Student: The target is chorismate mutase from Fibrobacteraceae: MDIAYWRKKIDELENNLIELLNNRANYAVKIGKIKKEKGLPVFDASREQEILERVAAKAKACDGPLSPESMARIFQVIMTETRQVER

The starting antibody Fv is: VH: QVQLVQSGAEVKKPGASVKVSCKASGYTFTRLPLHWVRQAPGQGLEWMGYISGSRGTAKYAQNFQDRVTMTRDTSISTAYMELSRLRSDDTAVYYCARAGIDGEAAAFGYWGQGTTVTVSS VL: DIVMSQSPSSLSASVGDRVTITCKSSQSLASSLFSYNELAWYQQKPGKSPKLLIYWGSRRVSGVPDRFSGSGSGTDFTLTISSLQPEDFATYYCQQDKSLYTFGQGTKLEIK

In silico complex, binder last:
């Protein structure tokens, strides 16, 4: 199997990844509305730290090619962008 | 609920091999590795290695690397540990274990019931 | 390989006693990313599989009684049982998960 075969497999996952990220972001929109109604801040440092610890631990436990460090960095970016839709 | 059910007790002679099975249920088998830990009579726990759920590749503790083979059959959600060239000090209870519990930590939250392997002449 | 040393190897205690068990690692178990340590404690009763009590150095598993606590950091760790109960007589193991997996040799806790 050559590079083109594997690139096609990666490209086929792209739509699913976009869908999952937007589904997660839609839930963040709903949470943002609740926070606004209750006067709560958008940024919850404690919650975000819990997510990072959990996803890094999951990456470690899964024995996949993404390291705990890489998974935490990816989710940090996801949460940073998701905060924009909570506003 | 996660369950790990192991094969029954084995009696072997020195020089033989043993293959212990661990059947998993209650989760997607390929998502997490299964680990093997042994315990000689009156002794502590000794990590032997794991078999990757997703890729089927294994990682072994250094002192077992030349005698142990860990495999899996995803169609029946079962992991295997085979130890060759057995000697009397391989007499032990052999456990399979899976990481994950509160927060999916790497610590072993789930354990099989253990398989007693006795190596005697 | 990270070596784990427990002390004492055994101890005798009475119901109601406060018990401490120590574990030392040959290398720091501090997470490179977070503020926790990559250390776990297990309880094992005769003829039974080990049971996870504490992970990340001090995080108690849901359902484990409050009398069990983990403390320490870096290379020095302690499991404390604040008021010993009859069901706590068992062997206790520490384990590092920072670089593969290594157990301490165990501490047998016996009734006096």
């Amino acid at each position: 199997m050559d590079i083109a075969y594997w690139r096609k497999k990666i490209d086929e996952l792209e739509n699913n990844l976009i869908e999952l990220l937007n589904n997660r972001a839609n839930y963040a929109v709903k949470i943002g509305k609740i926070k606004k109604e209750k006067g709560l801040p958008v940024f919850d440092a404690s919650r975000e730290q819990e997510i990072l610890e959990r996803v890094a631990a999951k990456a470690k436990a899964c024995d996949g090619p993404l390291s705990p460090e890489s998974m935490a960095r990816i989710f940090q970016v996801i949460m940073t962008e998701t905060r924009q839709v909570e506003r | 609920q996660v369950q790990l059910v192991q094969s029954g007790a084995e009696v072997k002679k020195p020089g033989a091999s043993v293959k212990v099975s661990c059947k998993a249920s209650g989760y997607t088998f390929t998502r997490l590795p299964l680990h093997w830990v042994r315990q000689a009579p009156g002794q502590g726990l000794e990590w032997m290695g794991y078999i990757s759920g997703s890729r089927g590749t294994a990682k072994y503790a250094q002192n077992f690397q030349d005698r142990v083979t860990m495999t899996r059959d995803t169609s029946i959600s079962t992991a295997y540990m085979e130890l060759s060239r057995l000697r009397s000090d391989d007499t032990a209870v052999y456990y399979c274990a899976r990481a994950g519990i509160d927060g999916e930590a790497a610590a072993f939250g789930y354990w099989g019931q253990g398989t007693t392997v006795t190596v005697s002449s | 390989d990270i070596v784990m040393s427990q002390s004492p190897s055994s101890l005798s205690a009475s119901v109601g006693d406060r018990v401490t068990i120590t574990c030392k690692s040959s290398q720091s178990l501090a997470s490179s990313l977070f503020s926790y340590n990559e250390l776990a404690w297990y309880q094992q009763k005769p003829g039974k599989s080990p049971k996870l009590l504490i992970y990340w150095g001090s995080r108690r598993v849901s359902g484990v009684p409050d009398r069990f606590s983990g403390s320490g950091s870096g290379t020095d760790f302690t499991l404390t049982i604040s008021s010993l109960q009859p069901e706590d007589f068992a062997t206790y193991y520490c384990q590092q998960d920072k670089s593969l997996y290594t157990f301490g040799q165990g501490t047998k806790l016996e009734i006096k």

Every structure and effect on binding here is a computational prediction, not a measurement.

Numbering each chain sequentially, with target residues unprefixed, what do heavy-chain H:R31Y and light-chain L:F34R do together?

Tutor: They are computed to be unfavorable, so the starting design remains the reference. L:F34 in CDR-L1 lies against helical L52, E53 and A56, while H:R31 in CDR-H1 only grazes C62. The mutant cannot be placed reliably. Putting a charge on a partly nonpolar patch may hurt, but neither substitution is tested alone.

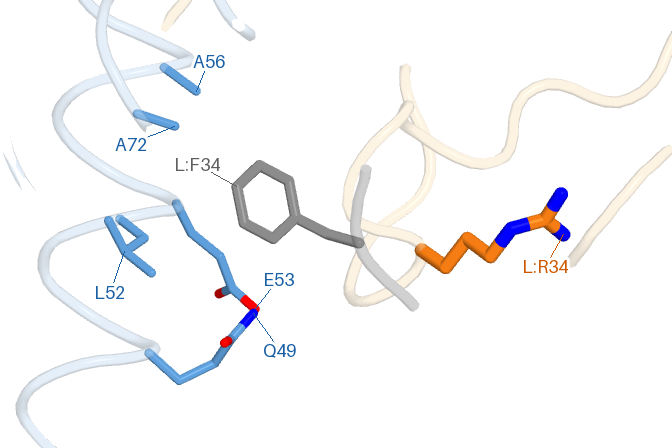
L:F34R near L52, E53 and A56, with the old side chain gray, the new one orange and target residues blue. Throughout, dashed lines are the polar contacts of just the one model drawn; the discussion ignores those that don't recur across predictions.

Student: What about H:L32I?

Tutor: It comes out level in the prediction and is not kept. This CDR-H1 leucine contacts A61 and C62, whereas isoleucine just brushes A61, suggesting that those contacts contribute little.

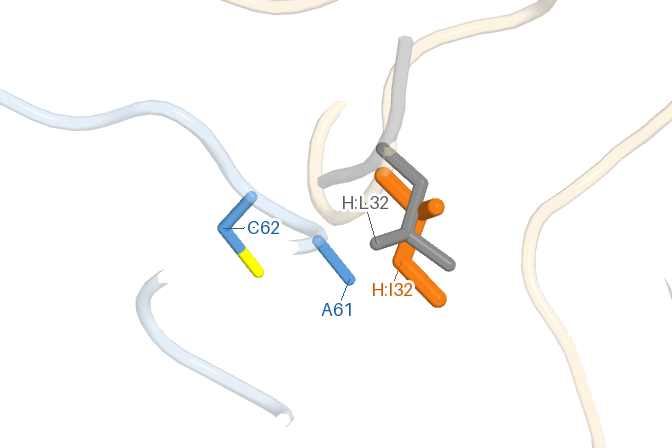
H:L32I beside A61 and C62.

Student: And H:L32F with H:P33N?

Tutor: The pair is predicted to stabilize the complex and becomes the reference. Phenylalanine retains the A61 contact. Proline simply rests against C62, but asparagine also hydrogen-bonds to the A61 backbone through both its side chain and its main chain. It supplies donors that proline lacks, which plausibly suits this helix end. Elsewhere, L:R59 gains a salt bridge to E53.

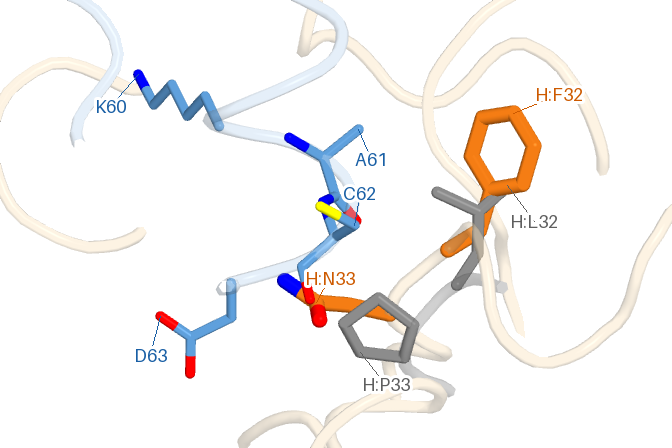
H:L32F and H:P33N with K60, A61, C62 and D63.

Student: What does H:F32M do?

Tutor: It is computed to be neutral, and H:F32 stays. Methionine also sits against A61, so an aromatic ring seems unnecessary here.

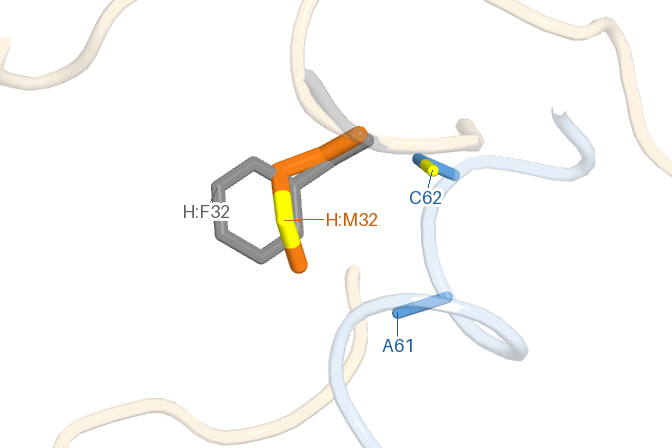
H:F32M beside A61 and C62.

Student: And the reversion H:N33P?

Tutor: It comes out behind in the prediction. Proline contacts C62 and D63, but the hydrogen bonds to A61 disappear, as does the L:R59 salt bridge. New packing by H:F32 and H:A99 does not compensate. This isolates the value of asparagine, which is retained.

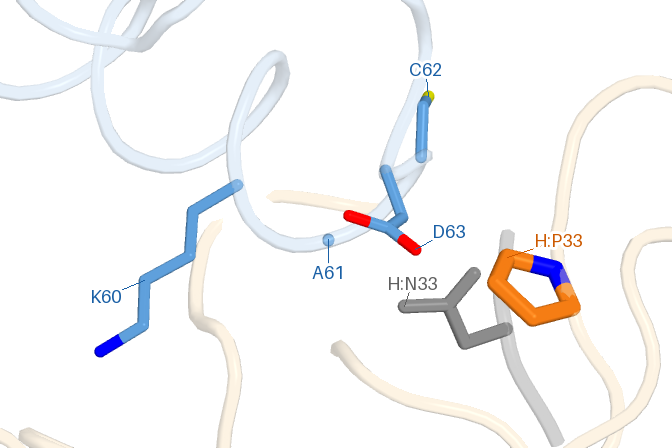
H:N33P with K60, A61, C62 and D63.

Student: How does L:E38Y fare?

Tutor: It is predicted to destabilize the complex. The CDR-L1 glutamate forms a salt bridge with K60, which the uncharged tyrosine hardly reaches, and L:L33 also loses contact with P68. K60 appears to prefer an acidic partner, and glutamate stays.

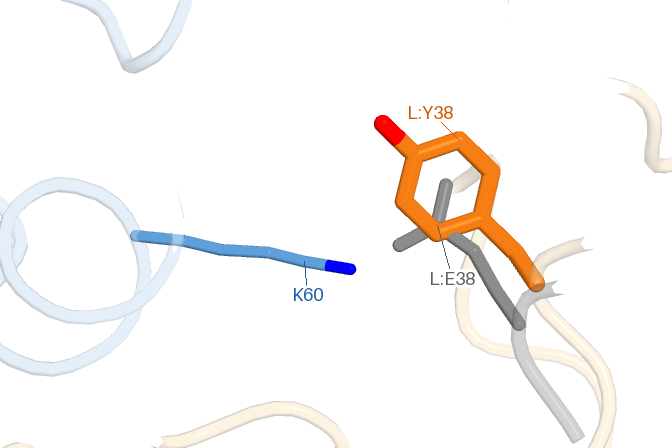
L:E38Y beside K60.

Student: What about H:Y50H, H:A105L and L:D97W together?

Tutor: This mutant is computed to be strongly unfavorable and is dropped. In the reference, H:Y50 in CDR-H2 hydrogen-bonds to D63, H:A105 in CDR-H3 skims A57, and L:D97 in CDR-L3 holds K60 through a salt bridge and a backbone hydrogen bond. No dependable arrangement emerges afterward. Lost polar pairing or added bulk could be responsible, but the effects cannot be separated.

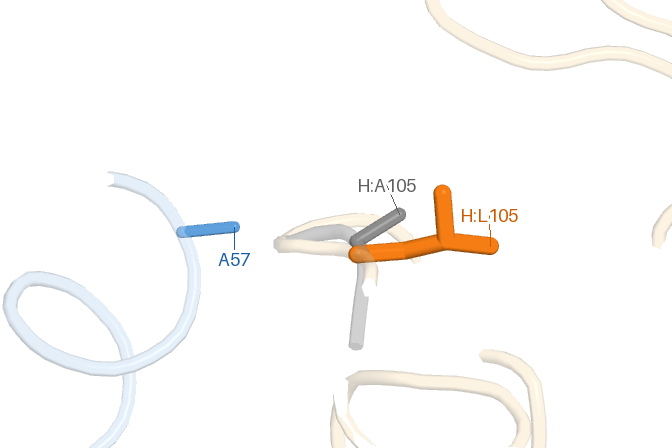
H:A105L beside A57.

Student: And H:R31K, H:N33P and L:R59Y?

Tutor: They come out far behind in the prediction and are discarded. The mutant's placement is uncertain, so only the old contacts offer clues. Lysine preserves the charge of the peripheral H:R31, but proline cannot donate the hydrogen bonds to A61, and tyrosine in CDR-L2 cannot form the salt bridge to E53. Those losses may add up.

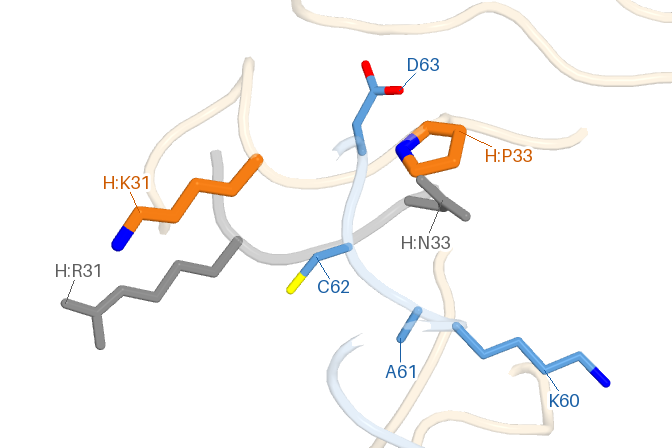
H:R31K and H:N33P with K60, A61, C62 and D63.

Student: What happens with H:S54F?

Tutor: It is computed to be favorable and joins the reference. The small CDR-H2 serine scarcely reaches C62, while phenylalanine covers C62 and the loop residues G64 and P65. Glycine's exposed backbone and proline's ring probably make a good seat for an aromatic group. H:N33 also gains a hydrogen bond to the K60 backbone.

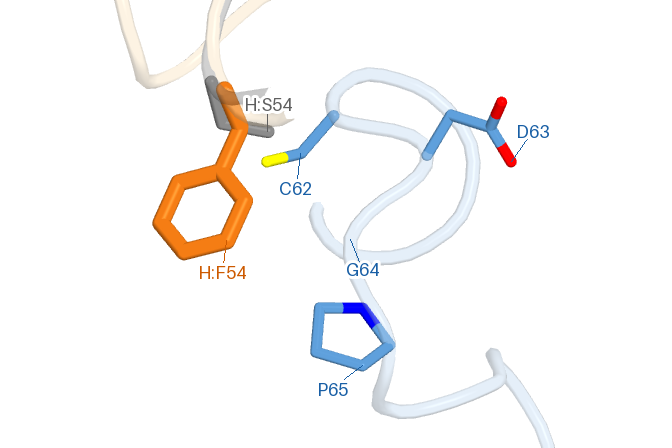
H:S54F with C62, D63, G64 and P65.

Student: And H:R31S?

Tutor: The prediction is essentially unchanged, so arginine stays. Both residues only brush A61 and C62, suggesting that neither length nor charge is needed here.

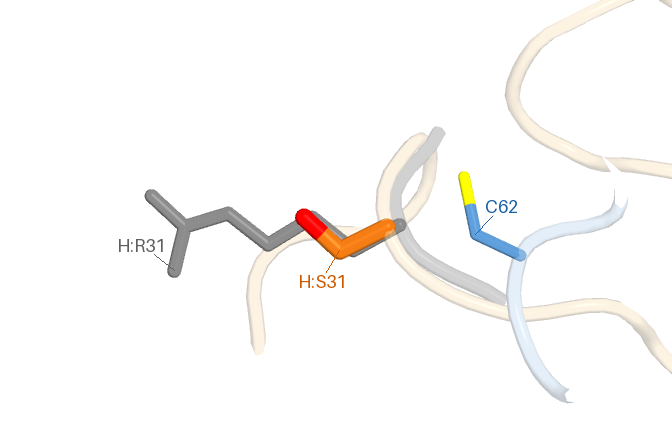
H:R31S beside C62.

Student: What if H:R31S comes with H:I101N and H:E104P?

Tutor: That comes out level, and none is kept. H:S31 remains marginal, and neither residue at H:101 in CDR-H3 engages the target consistently. Proline gives up the contact between H:E104 and R54, with no evident net cost.

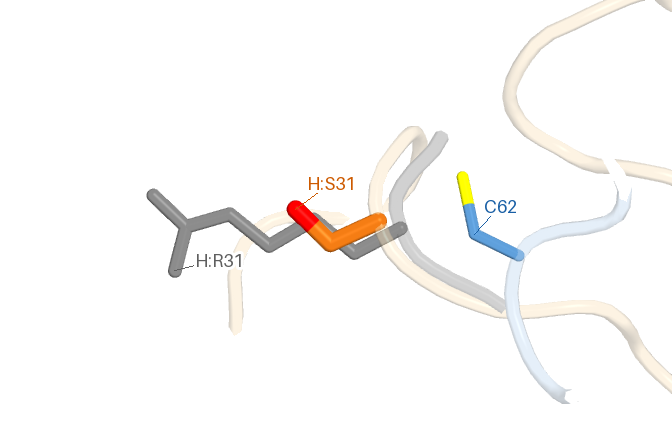
H:R31S in the triple mutant, beside C62.

Student: How about H:G103H with H:E104P?

Tutor: The pair is computed to be neutral, leaving the reference as it is. In CDR-H3, glycine lightly touches R54 and K58, whereas histidine rests against R54. Proline here reaches A57 and K58 as well as R54. Touching more residues does not necessarily improve predicted binding.

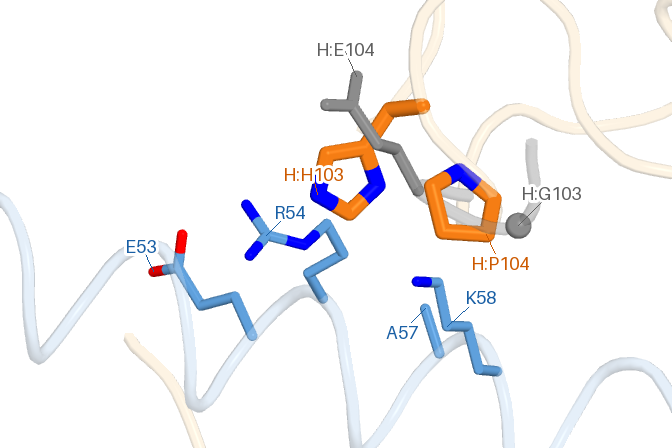
H:G103H and H:E104P with E53, R54, A57 and K58.

Student: What does H:S52V do?

Tutor: It is predicted to destabilize the complex greatly and is rejected. This CDR-H2 serine hydrogen-bonds to the C62 backbone. Valine has no hydroxyl and leans on D63 instead. The losses spread: H:N33 loses its bond to K60, H:F54 its contact with C62, and H:R55 its contact with G64. Serine may therefore help position its neighbors.

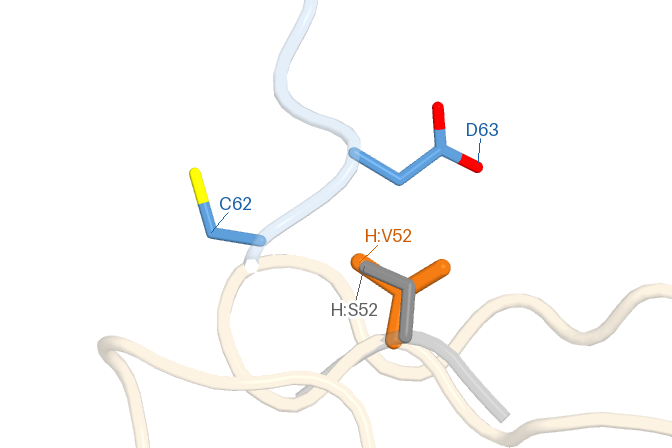
H:S52V beside C62 and D63.

Student: And H:G103H, H:A107G and L:N37S?

Tutor: They come out ahead in the prediction, and all three enter the reference. Histidine now lies along E50, E53 and R54 and hydrogen-bonds to the E50 backbone, well beyond glycine's reach. H:107 in CDR-H3 and L:37 in CDR-L1 make no persistent target contact before or after. They might alter loop shape, but no single substitution can be credited.

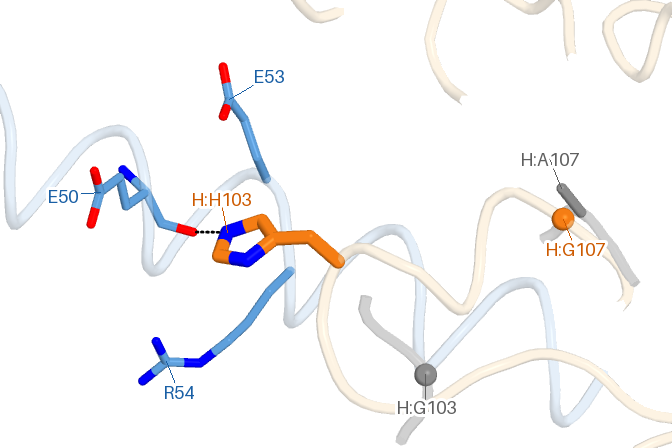
H:G103H and H:A107G near E50, E53 and R54, with the old binder laid onto the new pose.

Student: What about H:H103E with L:A30L?

Tutor: Predicted stability is about the same, so neither is adopted. Glutamate trades histidine's E50 and E53 contacts for a salt bridge with R54, which H:D102 now also touches. L:30 in CDR-L1 has no lasting contact either way. This helix face seems to accept different polar partners.

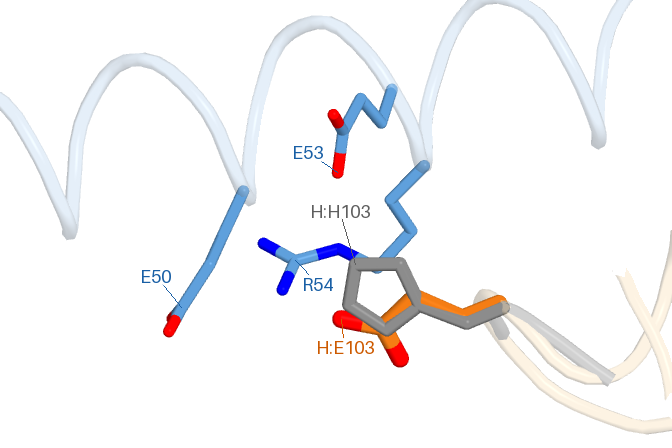
H:H103E with E50, E53 and R54.

Student: And H:S52Y?

Tutor: It is computed to be unfavorable, so serine stays. Tyrosine lies against C62 and D63, and D63 gains hydrogen bonds with H:N33 and H:T57 and a salt bridge with H:K59. However, the serine's bond to C62 goes, along with the H:N33 bond to K60 and the H:F54 contacts with C62 and G64. As with valine, disturbing this network seems to outweigh any gains.

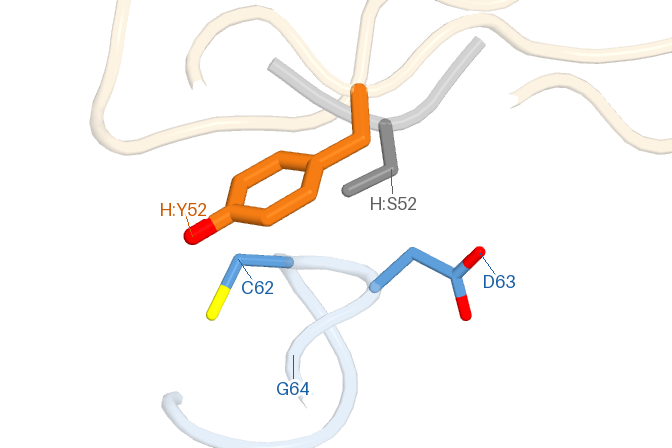
H:S52Y with C62, D63 and G64.

Student: Which design is best overall?

Tutor: The one carrying H:L32F, H:P33N, H:S54F, H:G103H, H:A107G and L:N37S. It comes out far ahead of the start in the prediction, with moderate confidence in its interface: VH: QVQLVQSGAEVKKPGASVKVSCKASGYTFTRFNLHWVRQAPGQGLEWMGYISGFRGTAKYAQNFQDRVTMTRDTSISTAYMELSRLRSDDTAVYYCARAGIDHEAAGFGYWGQGTTVTVSS VL: DIVMSQSPSSLSASVGDRVTITCKSSQSLASSLFSYSELAWYQQKPGKSPKLLIYWGSRRVSGVPDRFSGSGSGTDFTLTISSLQPEDFATYYCQQDKSLYTFGQGTKLEIK

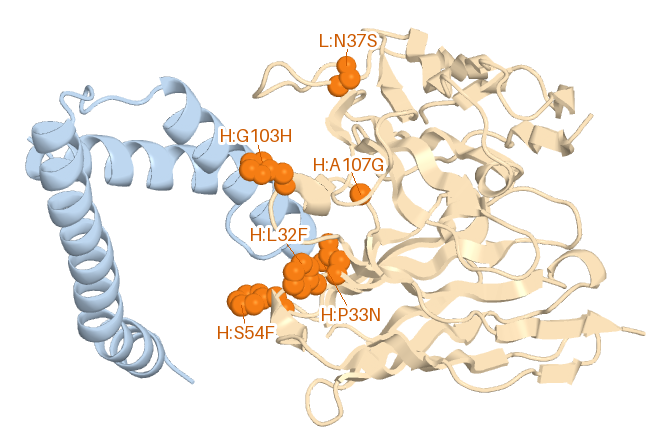
The whole final complex, with the target pale blue, the binder pale orange and side chains that differ from the start as orange spheres.

Student: What does this target want from a binder?

Tutor: The predictions favor small polar side chains that hydrogen-bond to the backbone from K60 to C62, namely H:N33 and H:S52, with an aromatic H:F54 over G64 and P65. They also favor an acidic L:E38 facing K60. Evidence from combined substitutions supports, less directly, acidic L:D97 at K60, H:Y50 at D63, basic L:R59 at E53 and hydrophobic L:F34 against L52 and A56. H:31, H:32 and H:104 look tolerant, and H:103 accepts histidine or glutamate. The predictions argue against proline at H:33, larger replacements for H:S52, and removing the charges around K60.